# Reading the interface between a minibinder and an Elusimicrobiota toxin

The surface this binder covers combines strands, helices and loops, with hydrophobic side chains lying among lysines, arginines and histidines. It belongs to a toxin from unclassified Elusimicrobiota, possibly one domain of the full protein. All structures and binding effects here are computed, not measured in a laboratory.

Target sequence: MEHFEFDLKKSHLNEERHGVDLEWAQGFWDVTHVIIPAKNVTGESRFLILAKINGKCHAAVFTRRGEAIRLISCHRADRRLERIYESKVHS

Starting binder, 63 residues: MTEAEFVAMLNEGIDAYEAGGEAAFDKVINQSPYRKERKFFLRLVKMMFGLPTDPADDAEDDQ

This is the structural model for those sequences.
Amino acid sequence: MEHFEFDLKKSHLNEERHGVDLEWAQGFWDVTHVIIPAKNVTGESRFLILAKINGKCHAAVFTRRGEAIRLISCHRADRRLERIYESKVHS
Amino acid sequence: MTEAEFVAMLNEGIDAYEAGGEAAFDKVINQSPYRKERKFFLRLVKMMFGLPTDPADDAEDDQ
Repeated sequence: MEHFEFDLKKSHLNEERHGVDLEWAQGFWDVTHVIIPAKNVTGESRFLILAKINGKCHAAVFTRRGEAIRLISCHRADRRLERIYESKVHS
Repeated sequence: MTEAEFVAMLNEGIDAYEAGGEAAFDKVINQSPYRKERKFFLRLVKMMFGLPTDPADDAEDDQ
């Protein structure tokens, strides 16, 4: 069972800017998704997660803190990310 | 662009942005094969830092 966390103020800002909050982004783990590790930022892990939700590709960034998944940001993905998602899902 | 090429460029952009912000990122992207993909990669780098991105750049292909 995944344990999620996020900054509530950043979640509200994400919703204002992009129409989805960081609680909504937890739904990525409930569908077919792709996780791509990226370089650490300020010494912490960073992961890009891609998923199709309601027929549209979305991207979110998270870090791991112990067993928790800390969601950082989320918005719609463009076609370049969608192609990467589809390539990995269908490989 | 292959997944390996995507990840390499993203990681190089992250390192540059951490070292010198958008100006350092611009120097790196402009010297790369992905100069025309600047908005795409900068947006992802900003996501990695938890920085605000322009909602006008959210996917345009859903029209």

Each variant is built on, and compared with, the best design so far, called the parent. Residues belong to the binder unless marked as the target's.

## The tail and helix 3

Where does the D58->L/D62->N variant land relative to the parent?

Result: On par in predicted binding, so the parent stays. In the tail, L58 still touches target H75 but cannot hydrogen-bond to target H18, and N62 gives up a salt bridge to target R76. Neither bond seems essential.

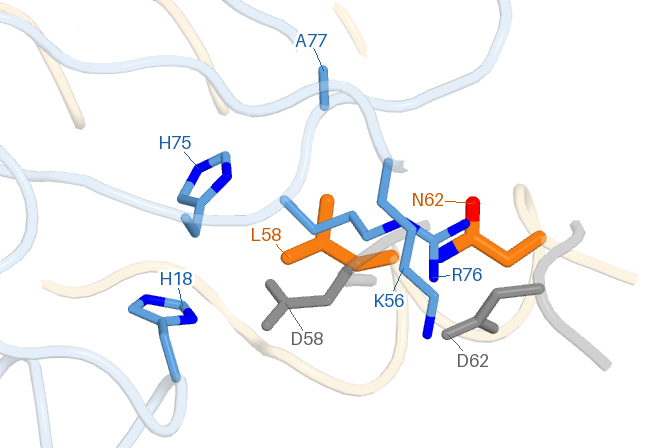
D58->L/D62->N near target H18, H75 and R76, with old side chains gray, new ones orange and target residues blue. Here and below, any dashes link polar atoms that lie close in one sampled model; the description keeps to bonds found in a majority of the models.

If we make M48->Q/D58->E/D61->E, do we lose affinity?

Result: Yes, predicted affinity falls sharply. M48, on helix 3, nestles among target A38, R46, L48 and V61; polar glutamine keeps only V61 and the backbone bond to R46. E58 still bonds to target H18, but E61 loses target R76 and R79, so the blame may be shared.

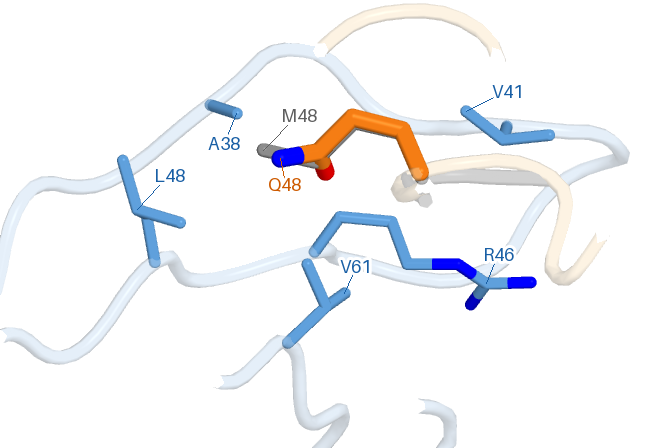
M48->Q among target A38, R46, L48 and V61.

What verdict would you give A8->K/A59->E for binding the target?

Result: Neutral; predicted binding is flat and the parent stays. Position 8 has no lasting target contact either way, and the touch of A59 on target R76 appears dispensable.

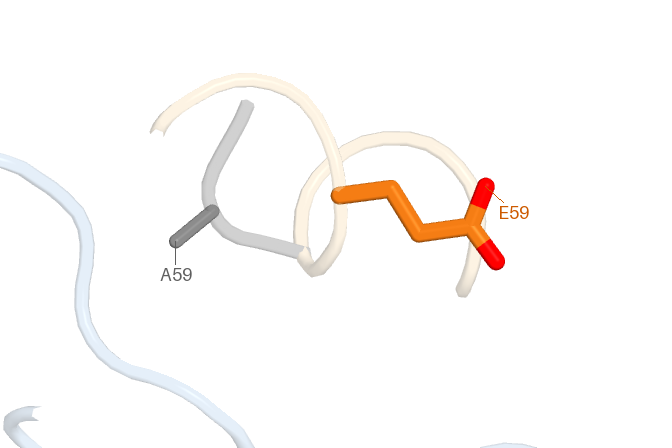
A59->E, with the old binder laid onto the new pose and no target residue close enough to draw.

## Helix 1 and the loops

Should I14->Y/P52->Q be considered a gain-of-binding variant?

Result: No, it is predicted to lose much binding. Y14 still meets target K39, and Q52 adds target L13 to R17. However, E18 loses its bond to target T42 and F49 leaves target V41, perhaps because the bulky tyrosine shifts helix 1.

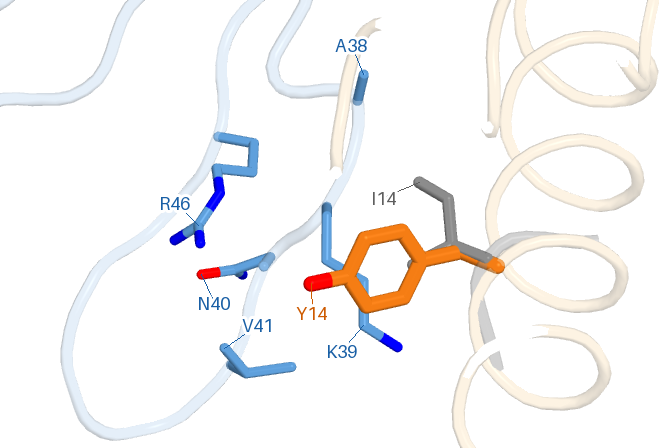
I14->Y beside target K39, N40 and V41.

Is E3->R/E18->D/P52->I better, worse or a tie?

Result: Far worse, by prediction. Reversing the charge at position 3 removes a salt bridge to target K88, and the shorter D18 cannot reach the backbone of target T42. I52 keeps proline's contact with target R17.

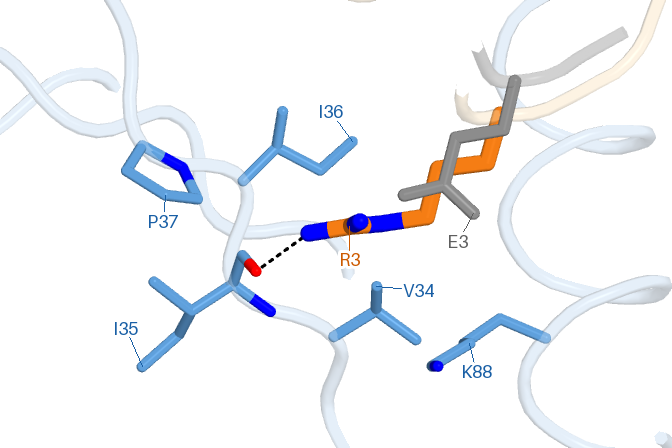
E3->R near target I35 and K88.

A basic question: what does F6->N/L10->Y do to affinity?

Result: It greatly reduces predicted affinity. F6 lies against target L48, L81 and I84, a greasy patch that small, polar asparagine hardly reaches. Y10 gains target D78 and L81, apparently too little to compensate.

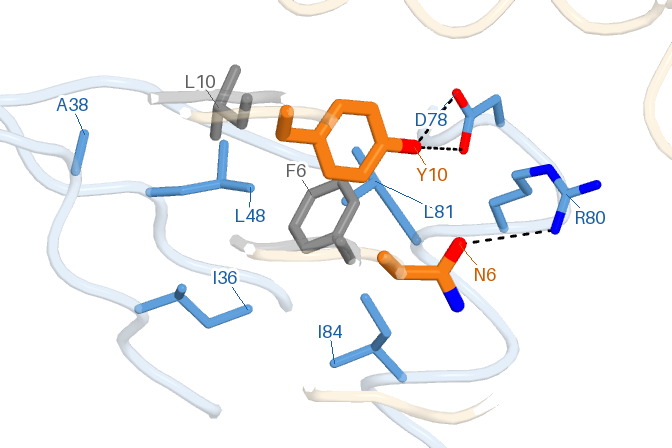
F6->N/L10->Y near target L48, D78, L81 and I84.

Where does L10->M/R43->F/D61->Y land relative to the parent?

Result: Above it in predicted binding, and it becomes the parent. M10 settles against target A38, which leucine only grazed. F43 trades hydrogen bonds for contact with target H18 and H75, and Y61 trades its salt bridge for contact with target H75, A77 and D78. Broader packing may explain the gain, though no change is tested alone.

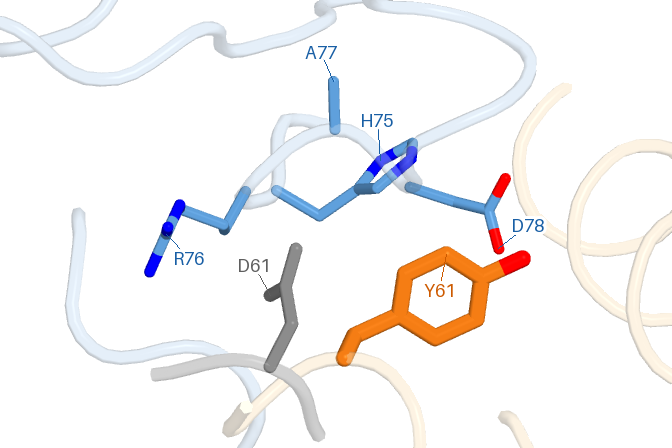
D61->Y beside target H75, R76, A77 and D78, with the old binder laid onto the new pose.

If we make D15->N/E37->P, do we lose affinity?

Result: Yes, predicted affinity drops steeply. Two salt bridges disappear, D15 to target K39 and E37 to target R80. Removing acids probably suits this basic surface poorly, and proline may also distort its loop.

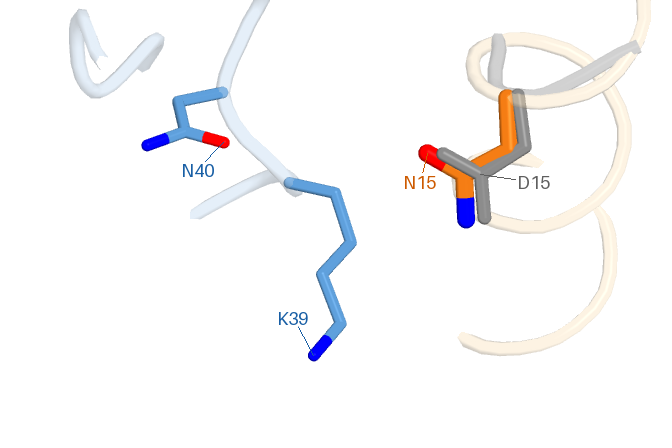
D15->N beside target K39 and N40.

## Helix 3 and its surroundings

What verdict would you give D15->Y/F40->L/F43->M?

Result: Very unfavourable; modelled binding goes down. Y15 abandons target K39. On helix 3, L40 loses target D78 and M43 loses target H18, suggesting that flat rings cover this surface better than aliphatic chains.

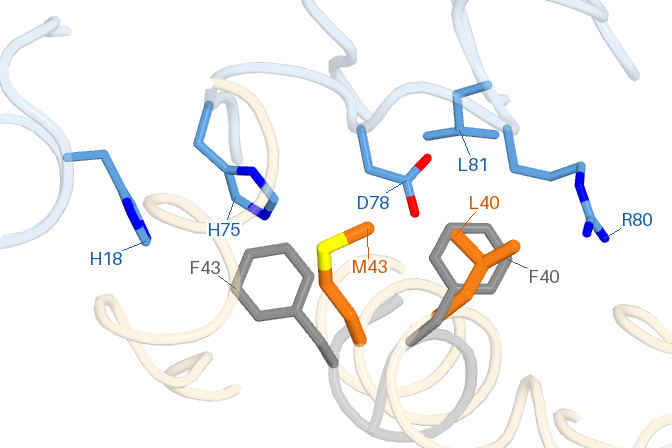
F40->L/F43->M against target H18, H75, D78, R80 and L81.

Should E18->Q/M48->D/Y61->K count as a gain-of-binding variant?

Result: No, the prediction is far poorer, and no reliable pose emerges. The new contacts are therefore unknown, but aspartate would be costly to bury where M48 meets target A38, L48 and V61.

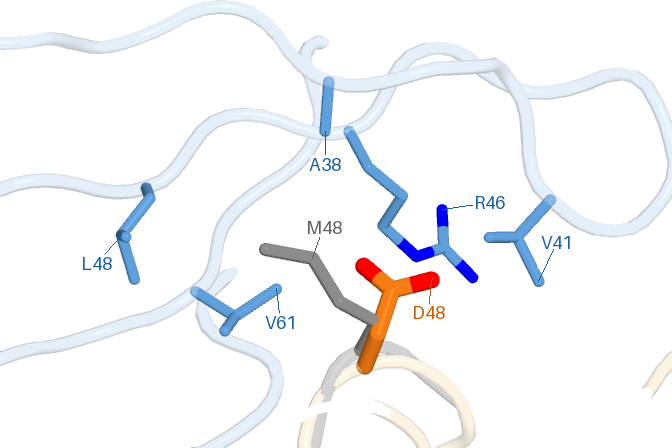
M48->D near target A38, L48 and V61, with the variant laid onto the earlier design's pose.

Which tag fits E37->D/M47->F/D58->S: better, worse or tie?

Result: Worse, as modelled. D37 keeps the salt bridge to target R80, while S58 loses the parent's bridge to target R17. F47 spreads onto target L48 and V61 but loses methionine's backbone bond to target S73. Touching more residues need not mean fitting better.

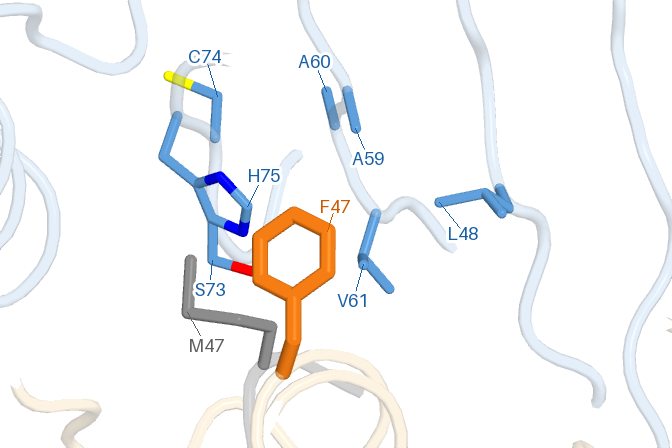
M47->F among target L48, V61, S73, C74 and H75.

What does E3->Y/N11->T/M48->Q do to affinity?

Result: It cuts predicted affinity heavily. Y3 touches target K88 without a salt bridge, T11 loses the hydrogen bond to the backbone of target K39, and Q48 retains only target A38. Any of these could contribute.

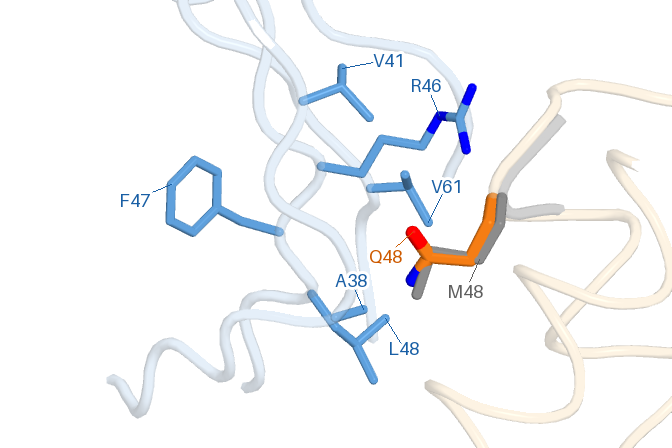
M48->Q near target A38, R46, L48 and V61.

Where does V7->G/E18->W/Y61->N land relative to the parent?

Result: Below it in predicted binding. W18 finds new contacts at target V41, but N61 only brushes the stretch that tyrosine covered. V7 hardly touched the target, although glycine there may loosen helix 1.

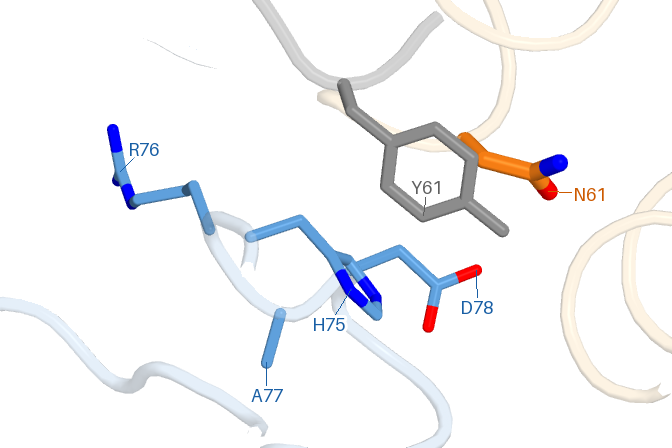
Y61->N beside target H75, R76, A77 and D78.

If we make E37->Y/M48->D, do we lose affinity?

Result: Yes, the predicted loss is large, with no trustworthy pose to inspect. Tyrosine cannot form a salt bridge with target R80, and aspartate again puts a charge at a largely hydrophobic site.

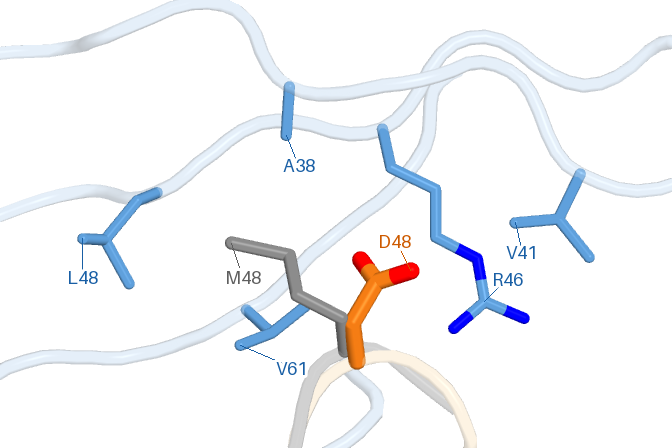
M48->D near target A38, R46, L48 and V61.

## Helix 1 and the tail

What verdict would you give F6->S/Y61->F?

Result: Strongly unfavourable for predicted binding. Serine vacates the patch of target L48, L81 and I84, and F61 keeps only target D78. With both changed, we cannot tell what the tyrosine hydroxyl is worth.

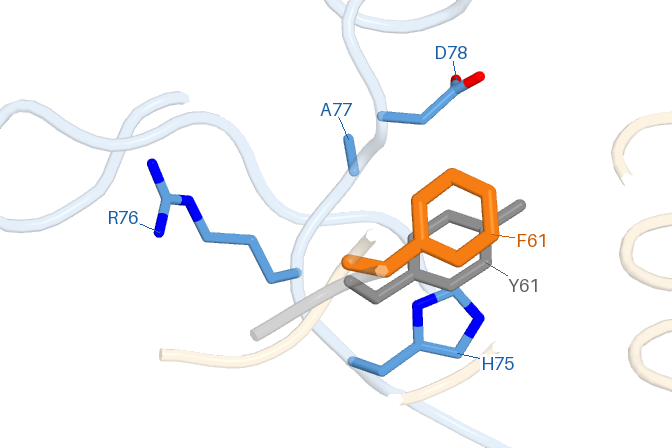
Y61->F near target H75, A77 and D78.

Should M1->Y/F6->A/V7->A be considered a gain-of-binding variant?

Result: No, it is predicted to bind far worse, and its placement is uncertain. M1 and V7 had little or no target contact, making the missing F6 ring the likeliest cause.

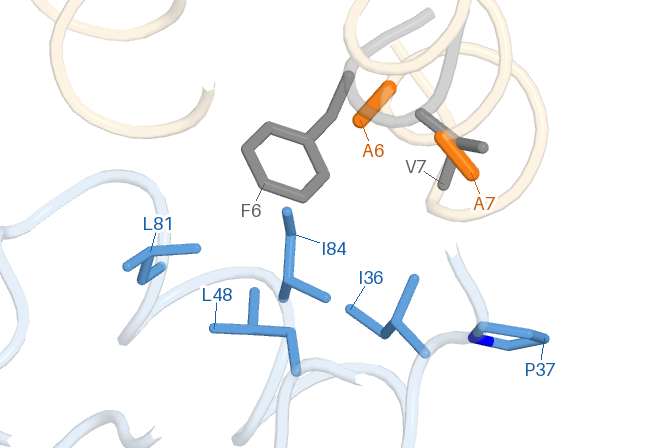
F6->A/V7->A near target I36, L48, L81 and I84.

Is F6->Y/E18->D/Y61->D better, worse or a tie?

Result: Much worse in the prediction. Y6 keeps all of phenylalanine's partners, so its contacts do not explain the drop. D18 and D61 both lose hold of the target, which may matter more.

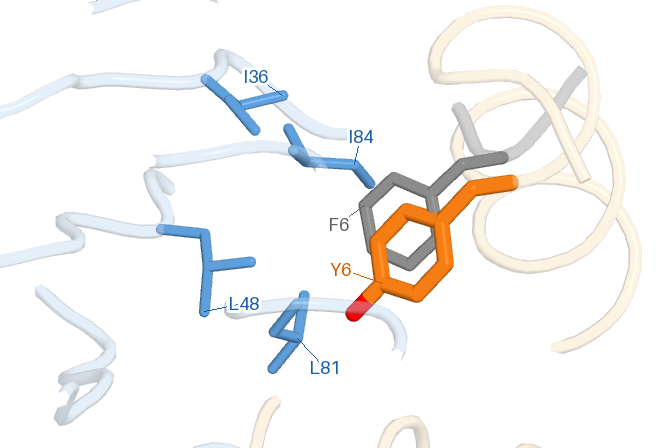
F6->Y against target L48, L81 and I84.

What does E3->K/F6->W/P55->M do to affinity?

Result: It lowers predicted affinity substantially. K3 puts a like charge next to target K88, the larger W6 exchanges target L48 for I36, and M55 leaves target R17. Repulsion and a shifted ring could both contribute.

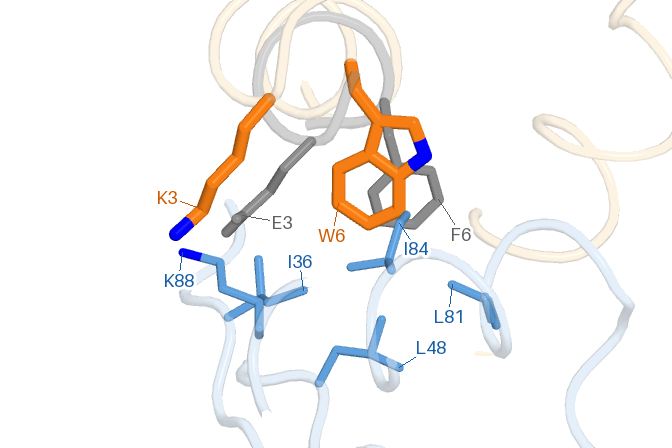
E3->K/F6->W near target I36, L81, I84 and K88.

Where does D15->E/P55->D land relative to the parent?

Result: Above it in predicted binding, and both changes are kept. E15 stays against target K39, though without the salt bridge. D55 hydrogen-bonds to target H18, while D54 and D58 gain salt bridges to target R17 and R80. A better-seated acidic tail is a plausible reason, but the two changes are not separated.

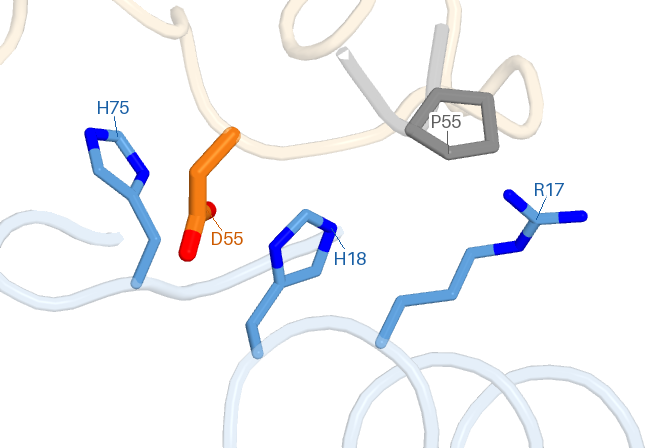
P55->D near target R17, H18 and H75, with the old binder laid onto the new pose.

## What the target wants

The best design overall carries L10->M/D15->E/R43->F/P55->D/D61->Y. It is predicted to bind far better than the start, with a confidently modelled interface.

Final binder: MTEAEFVAMMNEGIEAYEAGGEAAFDKVINQSPYRKERKFFLFLVKMMFGLPTDDADDAEYDQ

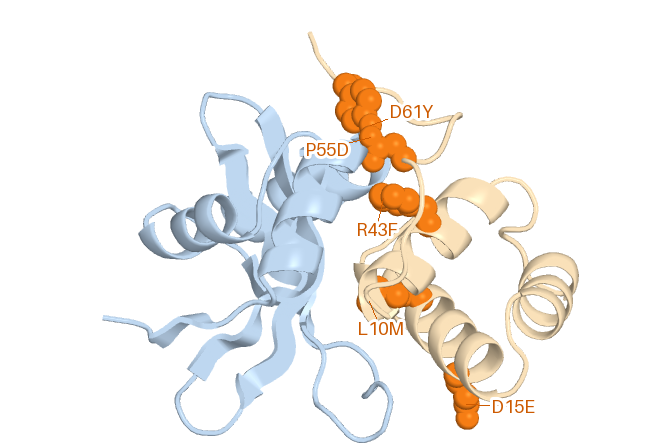
The final complex, target pale blue and binder pale orange, with side chains that differ from the start as orange spheres.

The predictions favor a hydrophobic centre: F6 on target L48, L81 and I84, and M48 among target A38, L48 and V61. Every variant replacing either fares far worse, though always with other changes present. Around them, the favored design has M10 at target A38, F40 at target R80 and L81, F43 and M47 at target H18 and H75, and Y61 along target R76 to D78.

At the rim, the predictions favor acids: E3 for target K88, E15 beside target K39, E37 for target R80, and an acidic tail for target R17, H18, R79 and R80. N11 and the long E18 supply hydrogen bonds to the target backbone at K39 and T42.

They argue against polar or charged residues at 48, small ones at 6, positive charge at 3, shortening E18, and removing the acid at 15 or 37. Positions 8, 59 and 62 appear more forgiving, at least in the starting design.